# Mutating a nanobody against a Halobacillus DinB-like protein

A tyrosine on one of the target's helices sat in the middle of this site, with the nanobody's CDR2 and CDR3 loops meeting over its ring. The target was a DinB-like domain-containing protein from Halobacillus. All structures and binding effects here were model predictions, and experiments might disagree with them.

Target sequence: MTMREVFLDQLAAIYDENNWFVCYEMSIQDLEDYQVHERPDDEQTHSIAELLNHLYFYNYRYLCRFRGEEIDELPRYYDTFQDHGTLSWRQVAASNSVVLSEFRKEIKRCSDEKLEKWATTLSHLFIHNAYHIGQVVHIRKQFGTWSLSPVVRG

Starting nanobody: QVQLQESGGGLVQAGGSLRLSCAKSGRTSDIFVDGWFRQAPGKEREFVAAINDGLLARNYADSVKGRFTILRDKGMNTAYLQMNSLEPEDTAVYYCAASEGPLFKPELFQFWGQGTQVTVSS

Structure prediction before any mutation:
Amino acid sequence: MTMREVFLDQLAAIYDENNWFVCYEMSIQDLEDYQVHERPDDEQTHSIAELLNHLYFYNYRYLCRFRGEEIDELPRYYDTFQDHGTLSWRQVAASNSVVLSEFRKEIKRCSDEKLEKWATTLSHLFIHNAYHIGQVVHIRKQFGTWSLSPVVRG
Amino acid sequence: QVQLQESGGGLVQAGGSLRLSCAKSGRTSDIFVDGWFRQAPGKEREFVAAINDGLLARNYADSVKGRFTILRDKGMNTAYLQMNSLEPEDTAVYYCAASEGPLFKPELFQFWGQGTQVTVSS
């Protein structure tokens, strides 16, 4: 497998194709408004909506960097788990899918040289997504809102 | 629907500055990206700048980088284009635009203003 094929496989695993674990799209399937705003155990675990804001924030900004678009420096103590705007959680969730789909297109068409330069960054971004997808699924199981039976290797 | 209203155009000498404003009204809660485009006589409309303020991200056409700044005021539901160091080549009708998606792709902008003339004299 080429490096490009490996990264496309990893992107699919966190985005839209179940593999060792459920992908992003499966993790949020059938969510209702009640299920996304409550923080479990109240102290160190963000709500699902907060996790979605956080994933969208980093996926979007790294897509911008990958495309050569400008991003501002973060203000001190910027809370990436908050929306900071007027978007609903459904809009955030849908926009994260748009971002991941665009990232797939960019990785397919970028030069091998660019892919090599970005390899470490992409690897960490995908691990970051997997980490928080695991949290989403865990929260759903804690609240009894995980009724899906996906076919996964793990 | 979303309605867009530009203001701030006019005549300015080369080297001068102008600030364009784009007020949005209607169903604006679905808007992710504000943008500015321009069209000189006999040319196609071209991308100038865009902002996704909620994600602290901006995009500029190469011809305006360092001279133009796009800004947003959430409280006034208004986007701005600050244009500095203006050149005669910046003469065009400027259009504000908006998108219900997060990407800066020019073809994804769905809502458009009527345009405001900017004329830069030598």

Numbering runs sequentially along each chain, without an antibody scheme. That tyrosine was target Y60. CDR2 also lay along the target loop from E69 to D72, CDR3 reached target V98 and E102, and CDR1 touched target L87, Q91 and S95. Every mutation was in the binder and was made on the working design, meaning the best one so far.

## 1. Positions 30, 32 and 56

D to N at position 30, F to L at position 32 and L to G at position 56 together gave a stronger predicted binder, which became the working design.

In CDR1, N30 kept the hydrogen bond to target Q91, while L32 held on to target L87 but let go of Q91 and S95. In CDR2, G56 gave up leucine's packing on target D72 and Y78 and a backbone bond to R61, keeping the backbone pairing with D72. Glycine may have eased that pairing, but no mutation was isolated.

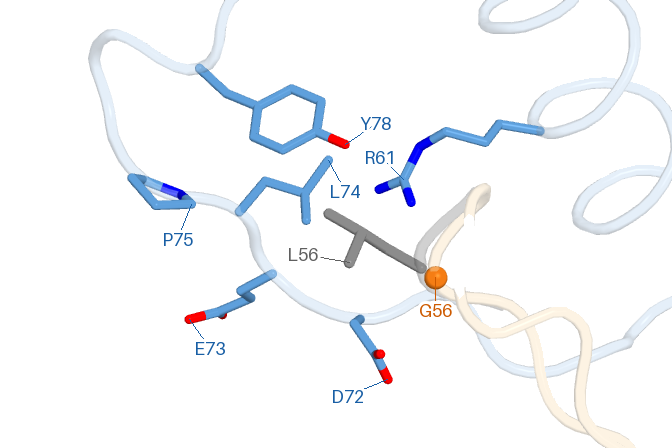
L to G at position 56 near target R61, D72 and Y78, with the old side chain gray, the new one orange and the target blue. In every panel, a dashed line is a polar contact in that particular model; only those that persist from model to model count as bonds in the text.

## 2. Positions 56 and 57

With G to E at position 56 and A to V at position 57, the nanobody was far less likely to bind, by the model.

E56 packed on target L74 and Y78, but lost the backbone pairing with D72 and brought a negative charge close to it. V57 reached beyond target Y60 to R61 and I71, while binder N52 lost its hydrogen bond to that tyrosine. Repulsion and crowding plausibly outweighed the added packing.

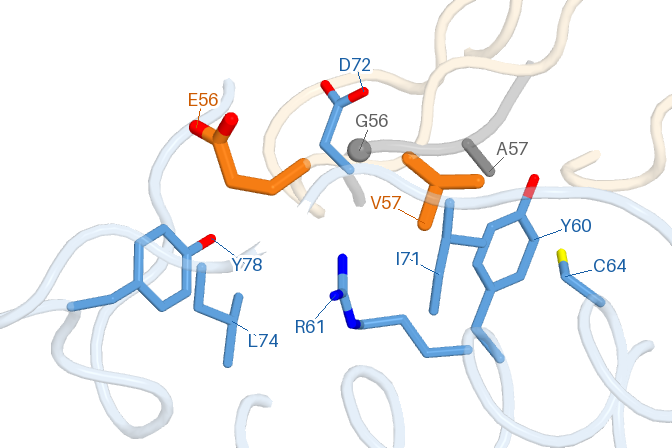
G to E at position 56 and A to V at position 57 among target Y60, R61, I71 and D72.

## 3. Position 54

G to N at position 54 left predicted binding about the same and was not kept. Both residues only grazed target Y78 from CDR2, so the new amide had no evident partner.

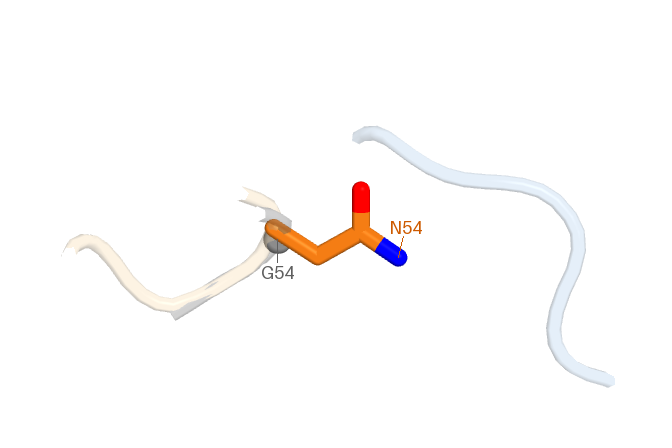
G to N at position 54, with no target residue close enough to draw.

## 4. Positions 30, 55 and 56

N to G at position 30, L to S at position 55 and G to D at position 56 made for a much weaker expected binder.

G30 lost the hydrogen bond to target Q91. Leucine 55 had covered target Y56, F57 and Y60, whereas the small, polar serine packed only on Y60. D56 hydrogen-bonded to target Y78, but the backbone pairings with target D72 and E70 both disappeared. New hydrogen bonds to target Y56 apparently could not make up for a looser CDR2.

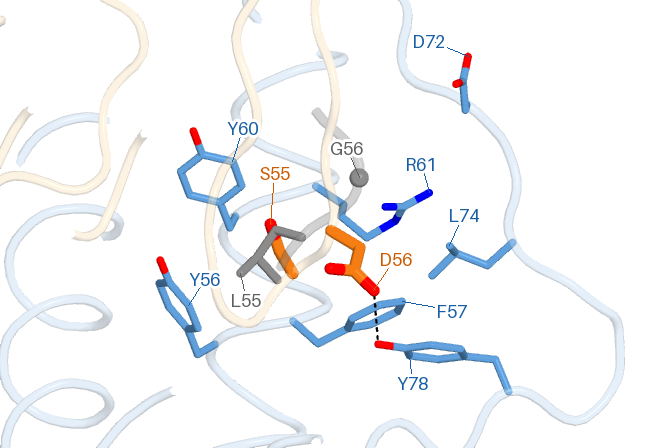
L to S at position 55 and G to D at position 56 near target Y56, F57, Y60, D72 and Y78.

## 5. Positions 29, 32 and 102

The model found little difference after S to D at position 29, L to Q at position 32 and P to T at position 102, so the working design stayed.

D29 made a backbone hydrogen bond to target T86, and Q32 bonded to target Y56 and S95. In CDR3, T102 kept proline's backbone bond to target Y60 and added a bond to Y56, but lost the packing on V98. Hydrogen bonds must replace bonds to water, which may explain the lack of gain.

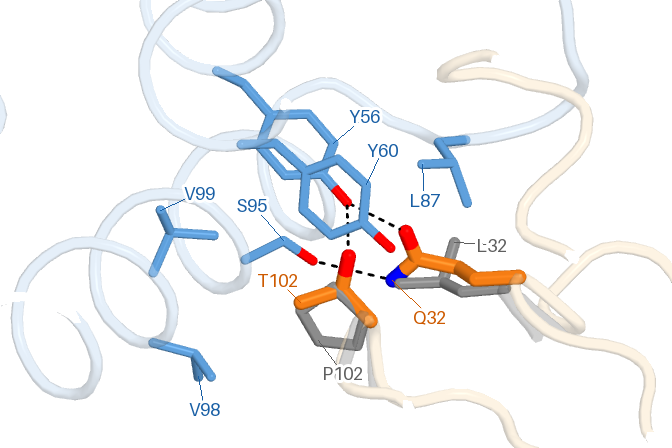
P to T at position 102 and L to Q at position 32 near target Y56, Y60, S95 and V98.

## 6. Position 103

L to V at position 103 was enough to make binding far less likely in the model. The CDR3 leucine had packed on target V98 and E102, and valine touched only E102. It is a carbon shorter and branches next to the backbone, so it probably could not reach the hydrophobic surface.

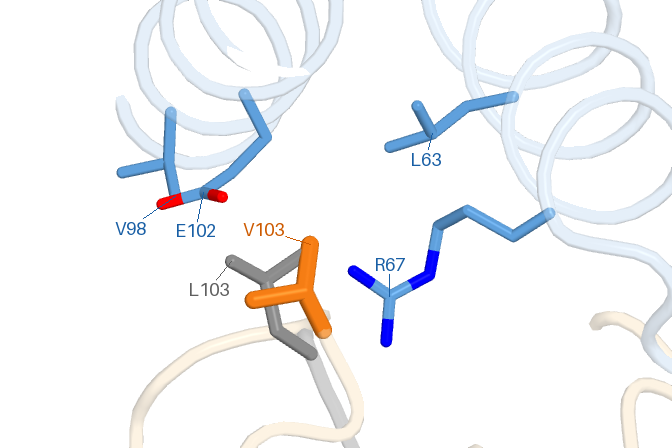
L to V at position 103 beside target L63, R67, V98 and E102.

## 7. Positions 29 and 32

S to T at position 29 with L to R at position 32 was expected to be a much weaker binder.

T29 gained a backbone bond to target T86, and R32 still packed on target L87 while bonding to Q91. These contacts did not explain the drop, though partly burying arginine's charge could have been costly.

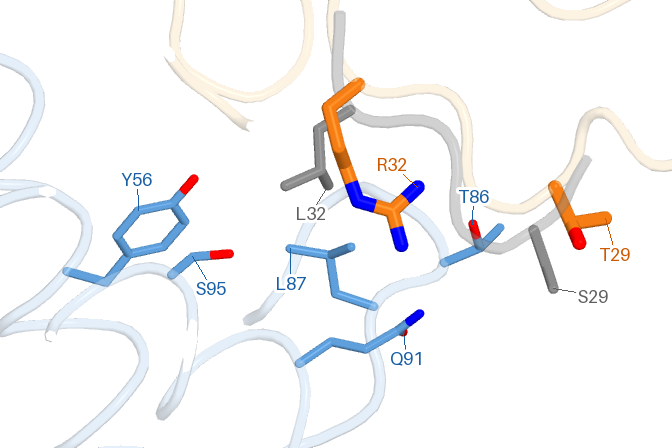
L to R at position 32 and S to T at position 29 near target T86, L87 and Q91.

## 8. Position 103

After L to K at position 103, predicted binding was far weaker. The model could not place the nanobody reliably, so no new contacts could be read. Lysine has length, but it presumably brought a charge where leucine had covered target V98, and target R67 and K105 were nearby.

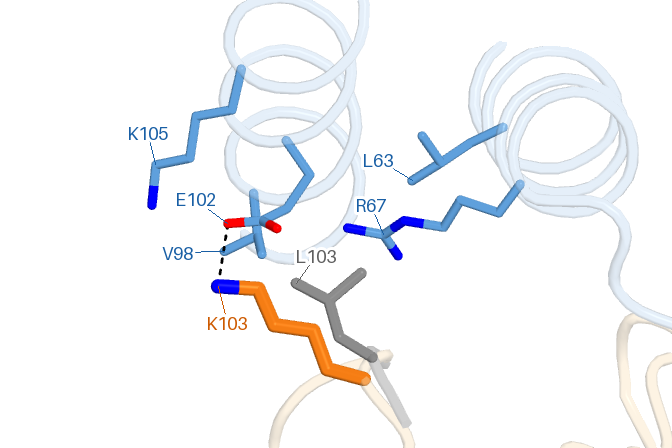
L to K at position 103 with target L63, R67, V98, E102 and K105.

## 9. Position 55

L to M at position 55 made the nanobody more likely to bind, by the model, and was carried forward.

Methionine packed on the same target rings, Y56, F57 and Y60, and kept the backbone bond to R61. The contacts alone did not explain the gain. A flexible, unbranched chain with a polarizable sulfur may simply have fitted the aromatic surface better.

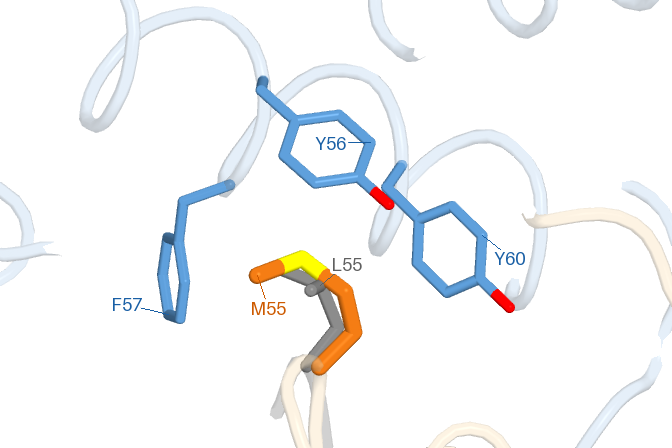
L to M at position 55 against target Y56, F57 and Y60.

## 10. Positions 52, 57 and 104

N to D at position 52, A to H at position 57 and F to M at position 104 produced a far weaker predicted binder.

N52 had both bonded to and packed on target Y60, which D52 hardly reached. The bulkier H57 bonded to target Y60 and E69, but binder R58 lost its backbone pairing with E70. In CDR3, M104 lost phenylalanine's packing on target E69. The loops seemed to have shifted, though the cause could not be pinned on one mutation.

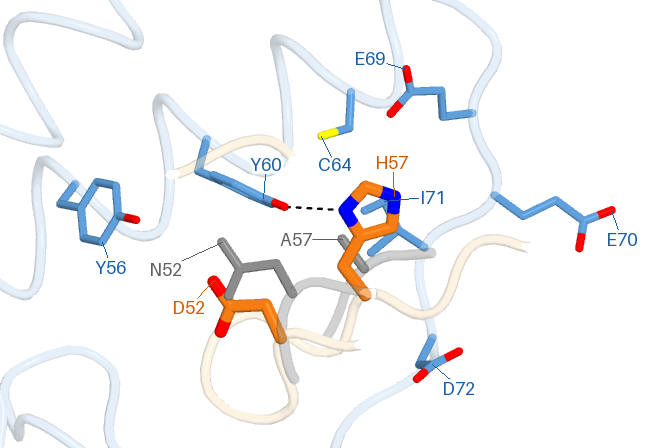
A to H at position 57 and N to D at position 52 near target Y60, E69, E70 and I71.

## 11. Positions 54 and 104

Pairing G to N at position 54 with F to L at position 104 gave a stronger expected binder and a new working design.

This time N54 hydrogen-bonded to the backbone of target G85. L104 packed on target E69 as phenylalanine had, and binder K105 now lay against target R67 despite their like charges. N54 alone had changed little in design 3, so the gain may have needed L104 or the M55 background.

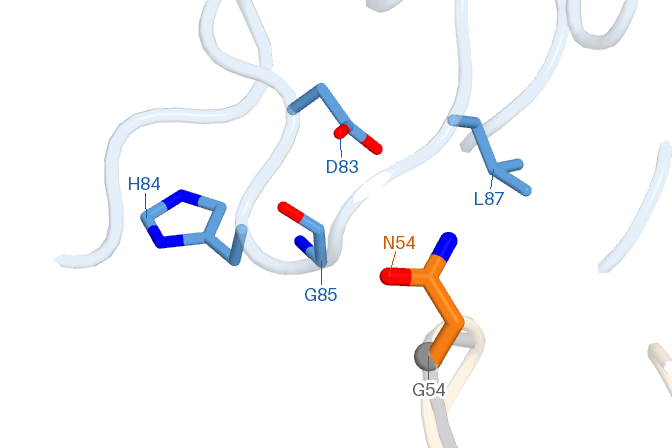
G to N at position 54 beside target D83, H84, G85 and L87.

## 12. Positions 29, 52 and 54

Binding became much less likely, by the model, with S to R at position 29, N to V at position 52 and N to E at position 54.

No dependable pose emerged. Valine could not reproduce N52's side-chain hydrogen bonding at target Y60, and glutamate lacked the donor N54 had probably offered target G85. Either loss could have mattered, as could arginine at a position that had only brushed target Q91.

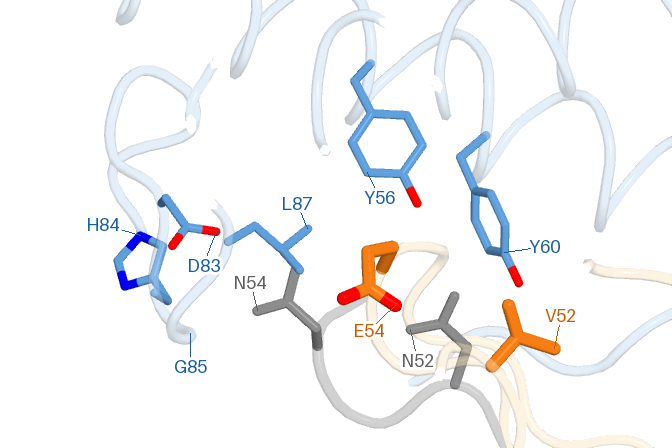
N to E at position 54 and N to V at position 52, laid onto the earlier pose near target Y60, D83 and G85.

## 13. Positions 55 and 104

M to P at position 55 plus L to F at position 104 was expected to be a weaker binder.

P55 still packed on the target's aromatic patch and bonded through its backbone to R61, and F104 sat on target E69. However, binder N54 lost its bond to target G85. Proline may have constrained CDR2, or restoring phenylalanine may have undone the previous gain.

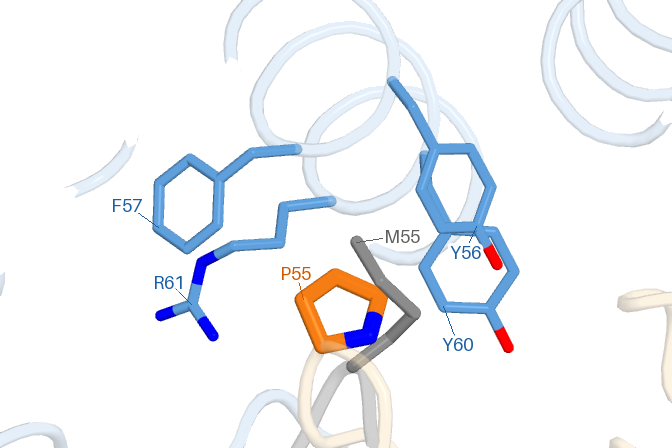
M to P at position 55 with target Y56, F57, Y60 and R61.

## 14. Positions 55, 102 and 103

M to F at position 55, P to T at position 102 and L to G at position 103 sharply weakened predicted binding.

The pose was too uncertain to interpret. Glycine removed the side chain that had covered target V98, making it the leading suspect after design 6. T102 had been tolerated in design 5, and the effect of a rigid ring at 55 remained unknown.

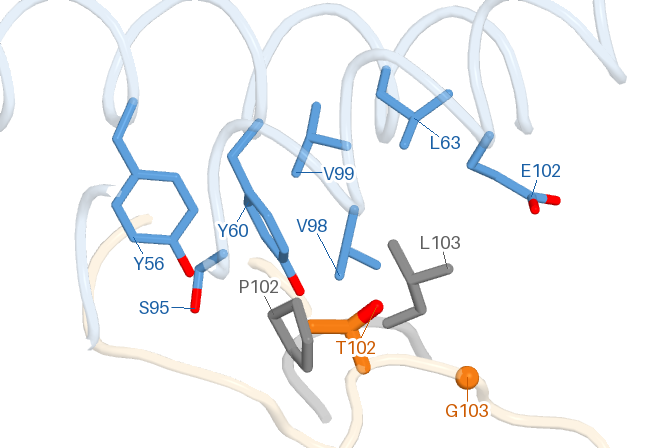
P to T at position 102 and L to G at position 103, laid onto the earlier pose near target Y60, V98 and E102.

## 15. Positions 52, 57 and 103

The design with N to R at position 52, A to N at position 57 and L to I at position 103 was far less likely to bind, by the model.

Its placement was also unreliable. Both CDR2 mutations enlarged residues that had rested on target Y60. Isoleucine, like valine, branches next to the backbone and may have fitted target V98 poorly, but it was never tested alone.

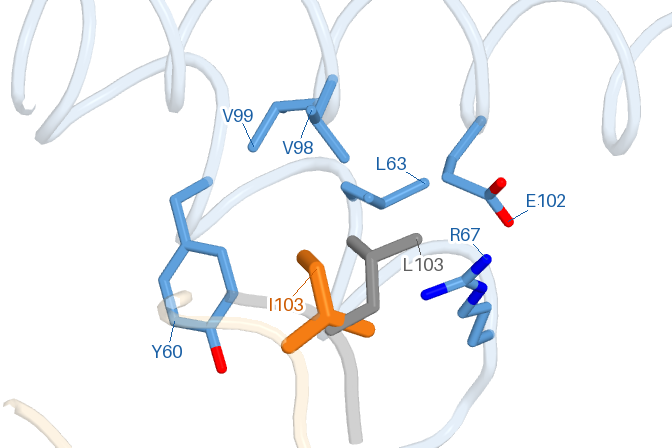
L to I at position 103 among target L63, R67, V98 and E102.

## 16. Positions 29 and 102

S to Y at position 29 and P to L at position 102 hardly moved the prediction, and neither was kept.

Y29 only skimmed target T86. L102 reproduced proline's packing on target Y60, S95 and V98 and its backbone bond to Y60, suggesting that the proline ring was not essential.

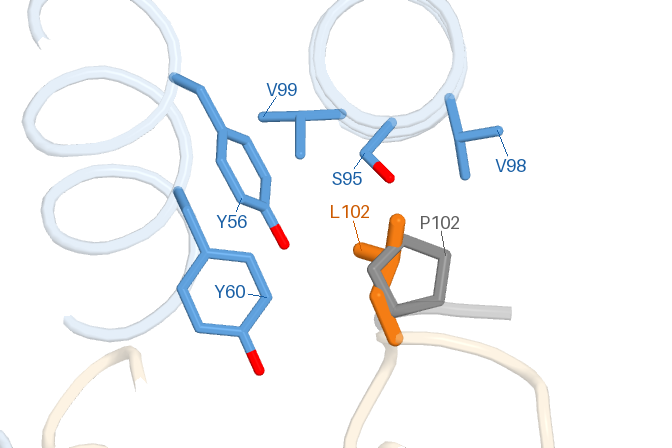
P to L at position 102 near target Y60, S95 and V98.

## 17. Positions 103 and 105

A much weaker binder was predicted for L to A at position 103 with K to S at position 105.

A103 made no lasting target contact. S105 removed the like-charge pairing with target R67, but also the salt bridge to target E102. Binder P102 lost its backbone bond to target Y60 too, suggesting that CDR3 had slipped.

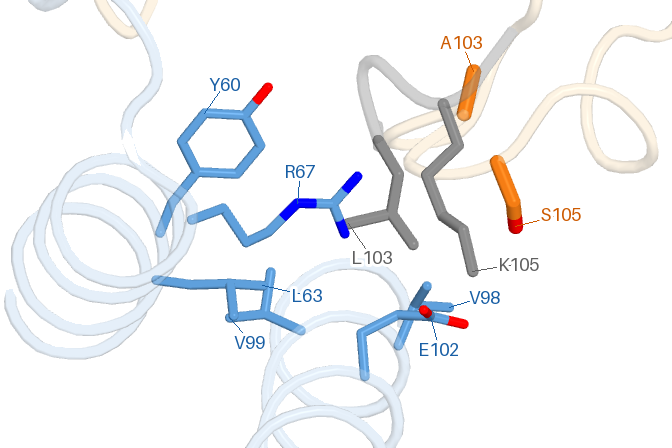
L to A at position 103 and K to S at position 105 near target R67, V98 and E102.

## 18. Position 56

With G to A at position 56, expected binding was essentially unchanged, so glycine stayed. Alanine preserved the backbone pairing with target D72 and packed against it, while binder A57 lost its packing on target Y60. There seemed to be room for a methyl group, but no net benefit.

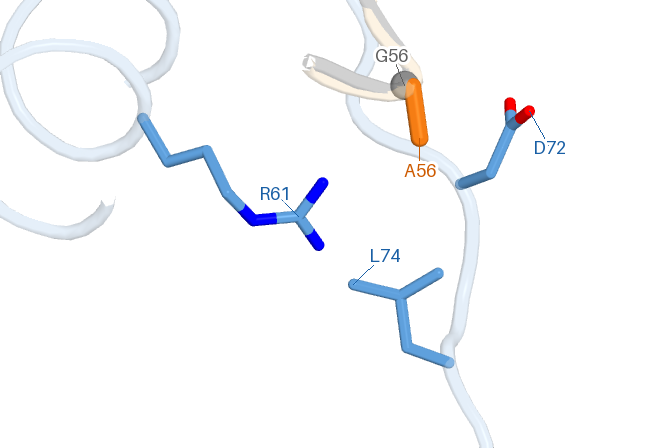
G to A at position 56 beside target R61, D72 and L74.

## What this target wants from a binder

Design 11 was the best overall, with a confidently modelled interface and much stronger predicted binding than the start. It carried N30, L32, N54, M55, G56 and L104.

Final nanobody: QVQLQESGGGLVQAGGSLRLSCAKSGRTSNILVDGWFRQAPGKEREFVAAINDNMGARNYADSVKGRFTILRDKGMNTAYLQMNSLEPEDTAVYYCAASEGPLLKPELFQFWGQGTQVTVSS

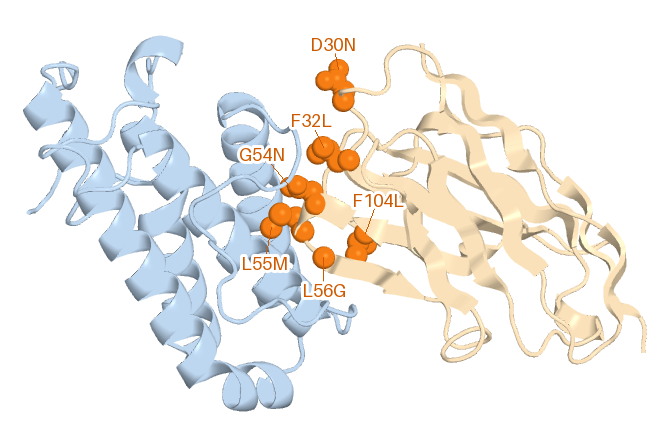
The final complex, with the target pale blue, the binder pale orange and side chains that differ from the start as orange spheres.

The predictions favored a CDR2 fitted closely around target Y60, with binder N52 hydrogen-bonded to it, a small A57 against it and a flexible, hydrophobic M55 across the aromatic patch. They also favored backbone pairing from binder 56 and 58 to target D72 and E70, with glycine or alanine at 56 and R58 forming a salt bridge to D72. Binder N54 reached target G85, although its own contribution was uncertain.

In CDR3, the clearest preference was leucine at 103 over target V98, since every design replacing it fared far worse. Proline or leucine suited 102, L104 rested on target E69, and K105 paired with target E102. CDR1 was not among the final design's main contacts.

The model argued against shortening or charging position 103. More tentatively, because those mutations came in groups, it disfavored acids at 56, bulk at 57, arginine at 32, serine or proline at 55 and replacing N52. Extra hydrogen bonds did not rescue designs that lost the hydrophobic packing or backbone pairing.